The starting design was an antibody Fv set against a GNAT family N-acetyltransferase from Bacillota. All structures and outcomes described here were computed predictions, and none came from a binding experiment.

Target: MVTISFKADENRSIALDENIEIGECTYQVSDGIWVINHTFVEPEYGGQGIAKQLVDNIIWQAREANTKVSATCSYAINLFNKTDDYNDVLIDD

Starting design: VH: QVQLVQSGAEVKKPGASVKVSCKGSGYTLTEYYMHWVRQAPGQRLEWIGEIDSDGSDAKYNQKFKGRVTLTVDISASTAYMELSSLRSEDTAVYYCAREDSDPFDVIWGQGTLVTVSS VL: DVVMTQSPLSLPVTPGEPASISCRSSQSFVNKLALSSFNWYLQKPGQSPQLLIYGASNRASGVPDRFSGSGSGTDFTLKISRVEAEDVGVYYCMQLVKYPDTFGQGTKVEIK

Predicted structure:
Amino acid sequence: MVTISFKADENRSIALDENIEIGECTYQVSDGIWVINHTFVEPEYGGQGIAKQLVDNIIWQAREANTKVSATCSYAINLFNKTDDYNDVLIDD
Amino acid sequence: QVQLVQSGAEVKKPGASVKVSCKGSGYTLTEYYMHWVRQAPGQRLEWIGEIDSDGSDAKYNQKFKGRVTLTVDISASTAYMELSSLRSEDTAVYYCAREDSDPFDVIWGQGTLVTVSS
Amino acid sequence: DVVMTQSPLSLPVTPGEPASISCRSSQSFVNKLALSSFNWYLQKPGQSPQLLIYGASNRASGVPDRFSGSGSGTDFTLKISRVEAEDVGVYYCMQLVKYPDTFGQGTKVEIK
């Protein structure tokens, strides 16, 4: 069973299968903004929606921290562009 | 640098199906979206659909609803577009295009000519 | 569907001359700063499209600084400050915010 954890001191979410890391989503802090820059899931774990769960965990953490989010990772950019679900945390122009 | 290599040109009769492959070369450690786009002779680019790199989320242009299927073979680093019930107006060059990260880019395959003729 | 309308459709230029291409969308986009929502592509003769501008104004990696993009809402512009021979081809705008993604008609830039 895959679980999602947040590593605040490493600026990332991780996906674990029985304590084995099989995916991650990372961000950099720039001017107080969390900029998602990498999303990866091991190929053998594909088809399970883990990449979205990794991003959503960072969004949840940003909401709790009252922090804005942006992205340079194409996966996250496309995900954010195609819905209004994240607009409360996405950085404004 | 990632390169996308597509399968070769196809000639099909109306009513048949075609399956175009798009193989990624080069190593990548990031998730992405693969887009499929076509260009009929003398026409604009037309978006067919998109699928994420793990194959769990596909979206389609409703113009093609019921005729197009996008899939990914993750272990082969290959995306596929299958178009069924072919018509002469489906004659076009079909492209795969991949959104890449850090820096943002869109990498295109070389194109696959599909000719539908009776 | 969001309709993207380019002007002009044909643009003959002399090398060294500036060029400007406009693209109008039928719907206004939600502003999502620094995210890809509106792109410009160049398709050189016999080649696949290549990304020039993403997010309306950001140059893609390796794109010369003579290319610039601007605009918001419904009106977008691509400018080439000094056209070079290698810039010939068909330029397309594209929106990526509302399904289905849609392209403009293309603007053919050629040396006269």
């Amino acid at each position: 069973m895959v679980t999602i954890s947040f590593k605040a001191d490493e600026n990332r979410s991780i996906a674990l299968d029985e304590n084995i890391e099989i995916g991650e989503c990372t961000y950099q802090v720039s001017d107080g903004i969390w900029v998602i820059n990498h999303t990866f899931v091991e190929p053998e774990y594909g088809g399970q929606g883990i990449a979205k769960q990794l991003v959503d965990n960072i969004i949840w953490q940003a909401r709790e921290a009252n922090t804005k989010v942006s992205a340079t990772c194409s996966y996250a950019i496309n995900l954010f562009n195609k819905t209004d679900d994240y607009n409360d945390v996405l950085i404004d122009d | 640098q990632v390169q996308l290599v597509q399968s070769g040109a196809e000639v099909k009769k109306p009513g048949a199906s075609v399956k175009v492959s798009c193989k990624g070369s080069g190593y990548t450690l990031t998730e992405y979206y693969m887009h499929w786009v076509r260009q009929a002779p003398g026409q604009r680019l037309e978006w067919i659909g998109e699928i994420d790199s793990d194959g769990s989320d596909a979206k389609y242009n409703q113009k093609f609803k019921g005729r197009v299927t996008l899939t990914v073979d993750i272990s082969a680093s290959t995306a596929y577009m299958e178009l069924s019930s072919l018509r002469s107006e489906d004659t076009a060059v079909y492209y795969c295009a991949r959104e890449d990260s850090d820096p943002f880019d869109v990498i295109w395959g070389q194109g696959t000519l599909v000719t539908v003729s009776s | 569907d969001v309709v993207m309308t380019q002007s002009p459709l044909s643009l003959p230029v002399t090398p060294g001359e500036p060029a400007s291409i406009s693209c109008r969308s039928s719907q206004s986009f939600v502003n999502k700063l620094a995210l890809s929502s509106f792109n410009w592509y160049l398709q050189k003769p016999g080649q696949s499209p290549q990304l020039l501008i993403y997010g309306a104004s950001n140059r893609a990696s390796g794109v010369p600084d003579r290319f610039s993009g601007s605009g918001s809402g419904t009106d977008f512009t691509l400018k080439i400050s000094r056209v070079e021979a290698e810039d010939v081809g068909v330029y397309y705008c594209m929106q990526l915010v509302k399904y289905p993604d849609t392209f403009g008609q293309g603007t053919k830039v050629e040396i006269k």

Numbering is sequential along each chain; binder residues carry VH or VL, and all others are the target's. VH L29, T30 and E31 lay along the target strand from H38 to V41, while VH D54, S56 and I74 covered the following loop. VH S101 and F104 met the helix beginning at S74, VH Y33 rested against Y75 and N78, and VH E50 and VL D101 formed salt bridges with K82. The first VL loop reached target D93. Each variant was built on and compared with the baseline, the best design up to that point.

VH P103D was predicted to be helpful and became the baseline. Neither residue made a lasting target contact, but VH E99 now packed against S74, and VH S101 gained hydrogen bonds to the backbone of S74 and Y75. Removing the rigid proline may have let the loop settle against the start of the helix.

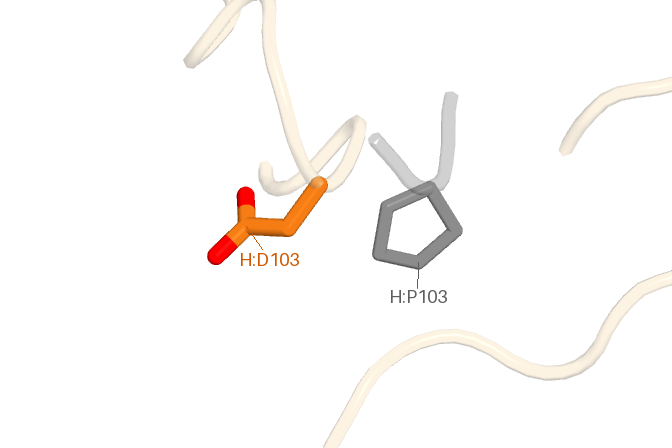
VH P103D, with the old side chain gray and the new one orange; target residues, blue in the close-ups, are too distant to appear here. Dashes in these pictures mark polar contacts in a single prediction; the discussion ignores those that don't recur across predictions.

VH E99Y was expected to hurt and was dropped. Tyrosine touched target S74 as glutamate had, but VH S101 lost its side-chain hydrogen bonds to the S74 and Y75 backbone, and VH F104 lost contact with S74. The ring probably crowded its neighbours.

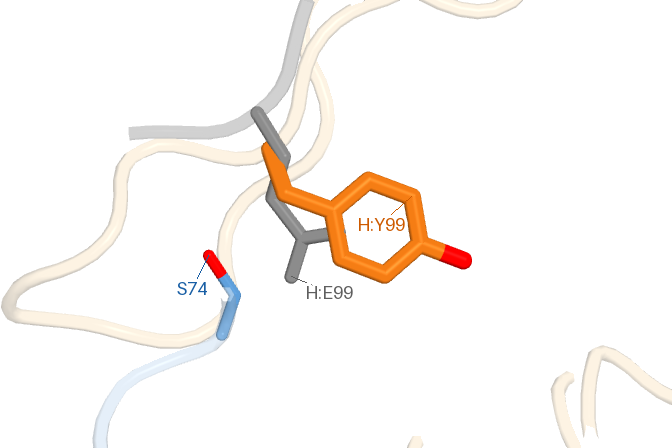
VH E99Y beside target S74.

Together, VH D54I and F104V were predicted to be very harmful. In the baseline, the aspartate lay against target G46 and G47, and the phenylalanine against T72, S74 and I77. The variant could not be placed reliably on the target, so its contacts were unknown and neither mutation could be singled out.

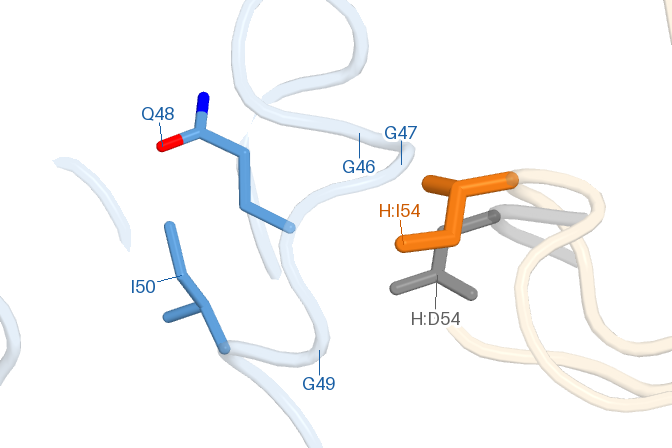
VH D54I, overlaid on the baseline pose, near target G46 to I50.

A variant combining VH L29N with VL N31Y, S36L and V97L was expected to hurt badly. The original residues had contacted target H38, D93, I77 and N81, respectively, and no dependable binding mode emerged for their replacements. All the VL mutations added bulk, which may have overfilled that side of the interface.

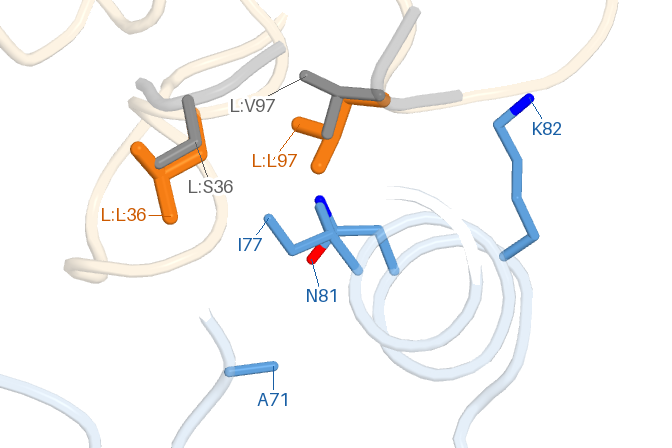
VL V97L and S36L with target A71, I77, N81 and K82.

VH L29Y and Y33R, made with VL S37L and Y99F, were predicted to do severe harm, and the baseline stood. The model gave no trustworthy arrangement of the complex. Possible causes included losing the VH Y33 ring against target Y75 and N78, and losing the VL S37 hydroxyl that bonded to N81.

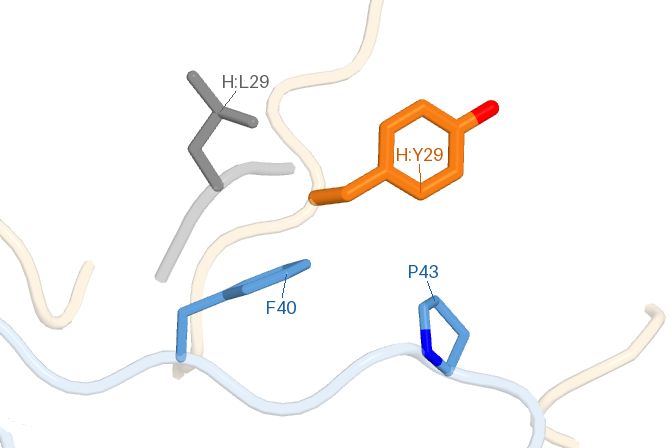
VH L29Y, superimposed on the baseline pose, beside target F40 and P43.

The pair VL N31F and A34V was expected to hurt. Phenylalanine gave up the asparagine's contact with target D93, while valine gained a backbone hydrogen bond to D93 where alanine had only grazed N81. VL K32 lost its own bond to D93, and the VH S101 side chain lost its bonds to the S74 and Y75 backbone. The new contacts apparently did not repay these losses.

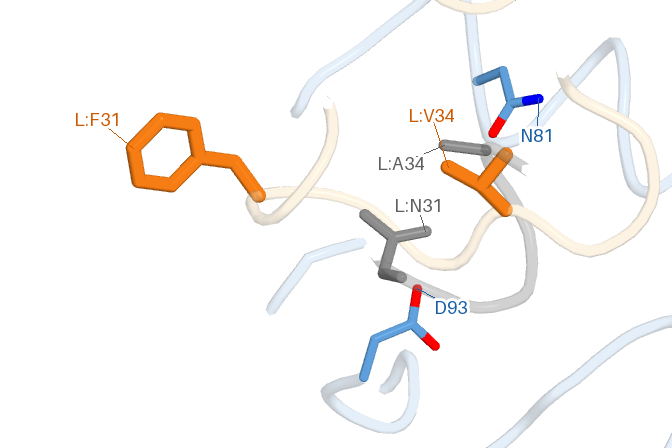
VL A34V and N31F near target N81 and D93.

VL K32N was predicted to be harmless but no help, and was not kept. Asparagine retained the backbone hydrogen bond to target D93 and added a side-chain bond and packing there. Meanwhile VL L33 lost contact with A71, which may have cancelled the gain.

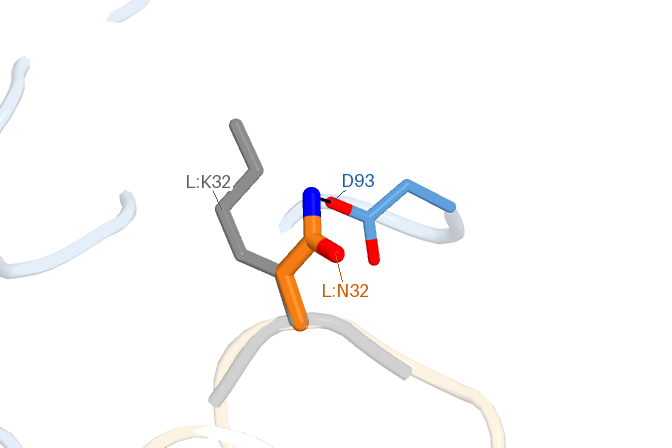
VL K32N next to target D93.

VH Y33F was expected to make little difference, so tyrosine stayed. Phenylalanine sat against target Y75 and N78 in the same way, although VL L33 again slipped off A71. The ring therefore seemed to matter more than its hydroxyl.

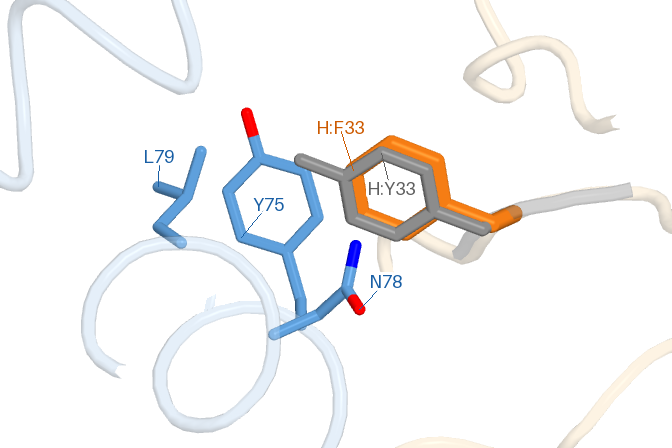
VH Y33F with target Y75, N78 and L79.

VL K32S was expected to help and was carried forward. Serine kept the backbone hydrogen bond to target D93 and added a bond through its hydroxyl, while VL L33 lost contact with F80. Asparagine had also bonded to D93 without benefit, so serine's smaller size may have been the deciding feature.

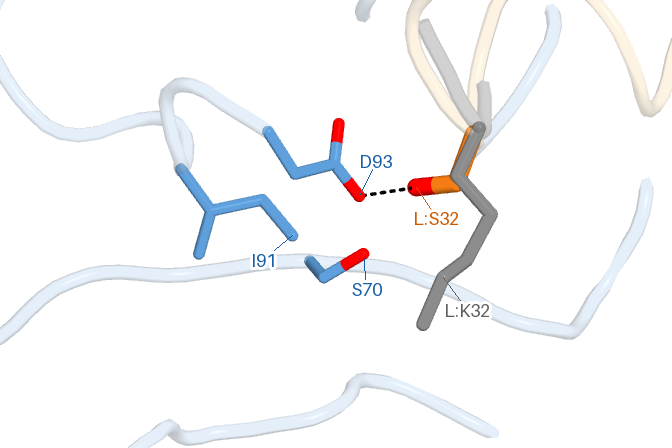
VL K32S among target S70, I91 and D93.

Combining VH D54L and S101L with VL V30W and L33S was predicted to be highly harmful, and left the binder's position uncertain. In the baseline, VH D54 and S101 had hydrogen-bonded through their side chains to target backbone, which leucine cannot do. VL L33 had offered a hydrophobic surface to A71, I77 and L90, and VL V30 had only brushed D93. The damage could not be apportioned.

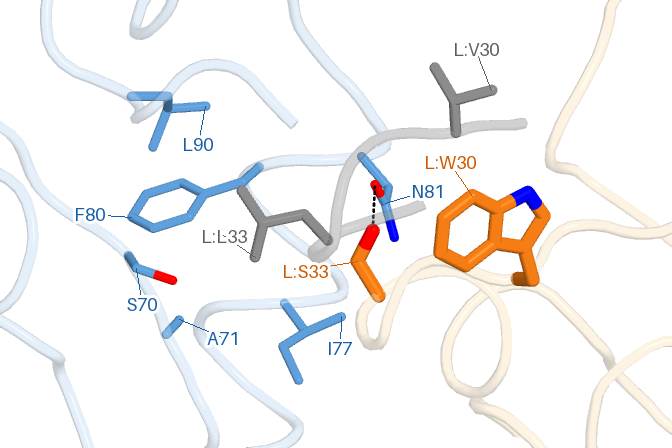
VL L33S and V30W with target S70, A71, I77, F80, N81 and L90.

VH Y33F with VL L96F was expected to hurt. VH F33 kept the contacts with target Y75 and N78, and VL F96, like the leucine, only skimmed the helix. VH T30 gained a bond to the T39 backbone, but VH S101 lost side-chain bonds to the helix backbone and VH F104 left S74. Since VH Y33F alone had been neutral, VL L96F was the likelier cause.

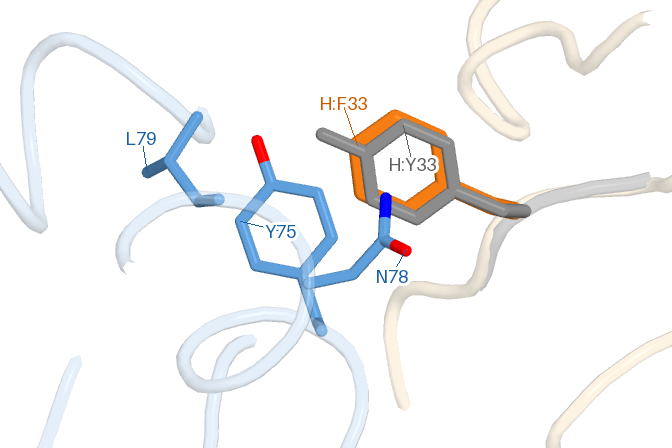
VH Y33F facing target Y75, N78 and L79.

VL N31G and S36A were predicted to be helpful together, and both entered the baseline. Glycine kept little of the asparagine's contact with target D93, while alanine lay against I77 as serine had. No new contact explained the gain. A methyl group may suit the nonpolar I77 better, or glycine may have relaxed the loop.

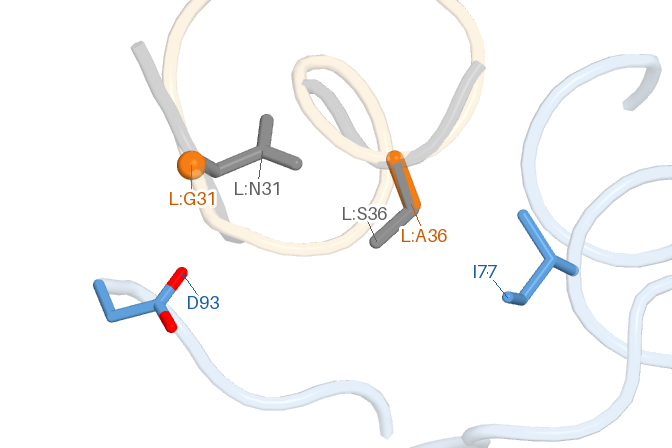
VL S36A and N31G beside target I77 and D93.

The set of VH E99Q and V106I with VL G31N and S37G was predicted to be harmful. Glutamine made fuller contact with target S74, the restored asparagine met D93 again, and VH position 106 stayed out of the interface. However, VL G37 could not keep the serine's hydrogen bond to N81, VH S101 lost a bond to S74, and VH F104 left I77. Those losses presumably outweighed the gains, which included a VH D100 backbone bond to S74.

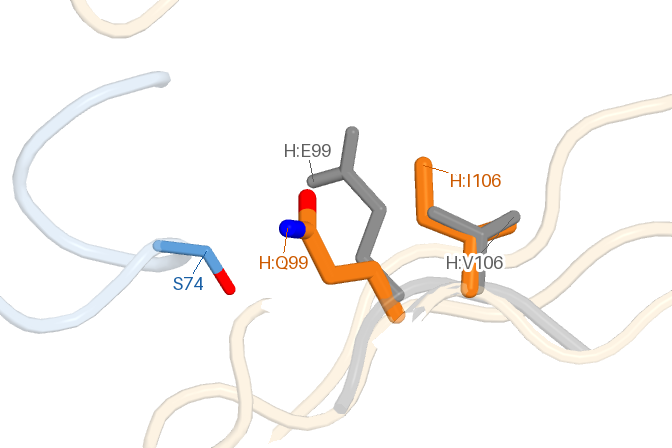
VH E99Q and V106I with target S74.

VH D54W plus VL L33V was expected to hurt greatly. Tryptophan lost the aspartate's hydrogen bonds to target G47 and G49 and lay on P43 and G46, apparently displacing VH I74. Valine kept I77 and N81 and touched S70, but no longer reached A71, F80 or L90. Either the disturbed loop contact or the reduced hydrophobic cover could have been responsible.

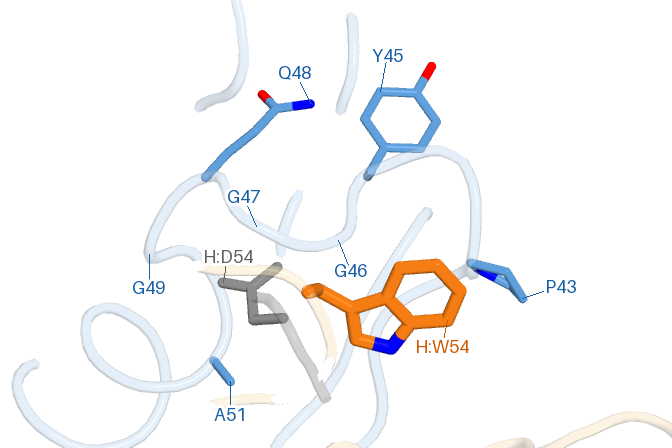
VH D54W near target P43, Y45 to G49, and A51.

VL V97Y was predicted to be neutral and was not adopted. Tyrosine leaned on target N81 as valine had. Elsewhere VH E99 gained a hydrogen bond to S74 and VL L33 lost contact with I77, so the ring seemed tolerated without adding anything overall.

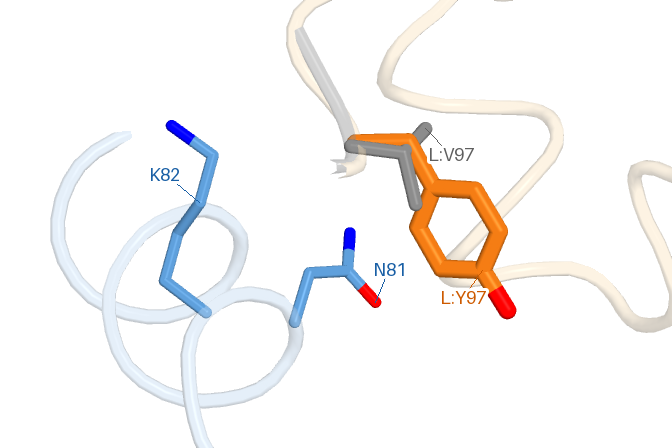
VL V97Y beside target N81 and K82.

VL S32H was expected to hurt, and serine remained. Histidine preserved the backbone bond to target D93 but traded the side-chain bond for one to the A71 backbone. This fitted the idea that the position favored a very small polar residue bonded to D93.

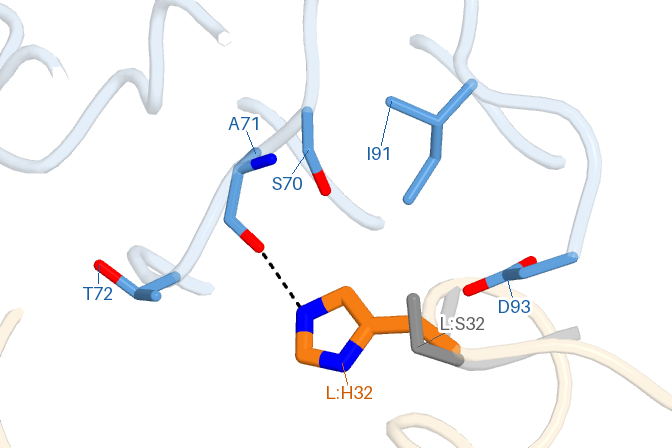
VL S32H among target S70, A71, T72, I91 and D93.

VH L29P, E99N, F104K and V106F were jointly expected to help and became the baseline. Where leucine had only grazed the strand, proline packed against target F40 and made a backbone hydrogen bond to H38. Asparagine sat more firmly on S74, lysine abandoned the phenylalanine's contacts with T72, C73, S74 and I77, and VH position 106 still made no stable contact. VH D103 now packed against S74 and hydrogen-bonded to its backbone and side chain, while VH S101 lost its bonds to S74 and VH E31 its packing on V41. Aspartate suits the exposed amide groups at the start of a helix, so this exchange may explain the gain, though no single mutation could be credited.

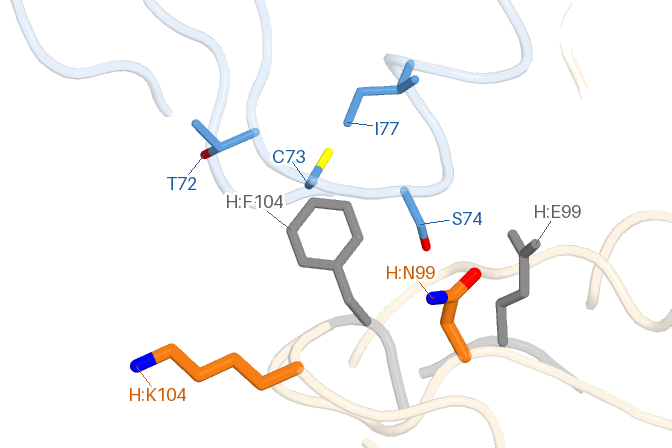
VH F104K and E99N with target T72, C73, S74 and I77.

That variant was the best overall, with a confidently modelled interface and far better predicted binding than the start. It carried VH L29P, E99N, P103D, F104K and V106F, and VL N31G, K32S and S36A.

Final design: VH: QVQLVQSGAEVKKPGASVKVSCKGSGYTPTEYYMHWVRQAPGQRLEWIGEIDSDGSDAKYNQKFKGRVTLTVDISASTAYMELSSLRSEDTAVYYCARNDSDDKDFIWGQGTLVTVSS VL: DVVMTQSPLSLPVTPGEPASISCRSSQSFVGSLALASFNWYLQKPGQSPQLLIYGASNRASGVPDRFSGSGSGTDFTLKISRVEAEDVGVYYCMQLVKYPDTFGQGTKVEIK

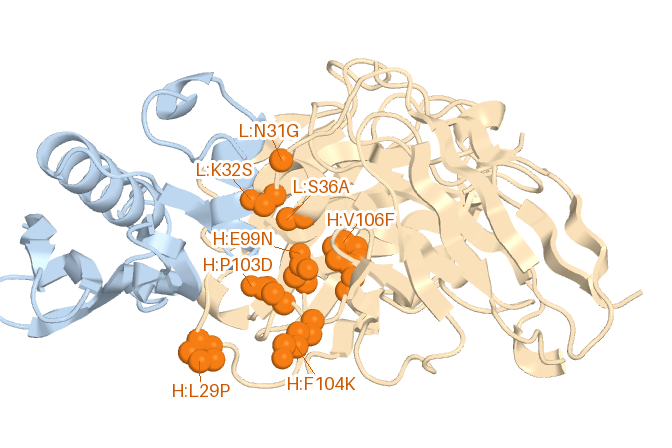
The final complex, with the target pale blue, the binder pale orange, and side chains that differ from the start as orange spheres.

The predictions favored a binder that met this target's exposed backbone with compact or polar residues: VH P29, T30 and E31 along the H38 to V41 strand, VH D54 at the G46 and G47 loop, and VH D103 at S74. Along the helix, the best design retained an aromatic ring at VH 33 for Y75 and N78, with tyrosine and phenylalanine about equal, and a hydroxyl at VL 37 for N81. The acidic VH E50 and VL D101 paired with K82, although neither was ever varied. In the first VL loop, the predictions favored serine at VL 32 for D93, leucine at VL 33 for the hydrophobic patch of A71, I77, F80 and L90, and small residues at VL 31 and 36.

They disfavored tyrosine at VH 99 and histidine at VL 32. Every variant with a hydrophobic residue at VH 54, a shorter one at VL 33 or no serine at VL 37 was also predicted to bind worse, though those mutations always came with others. Added bulk was generally neutral or harmful in the models, which preferred short side chains placed where they could hydrogen-bond.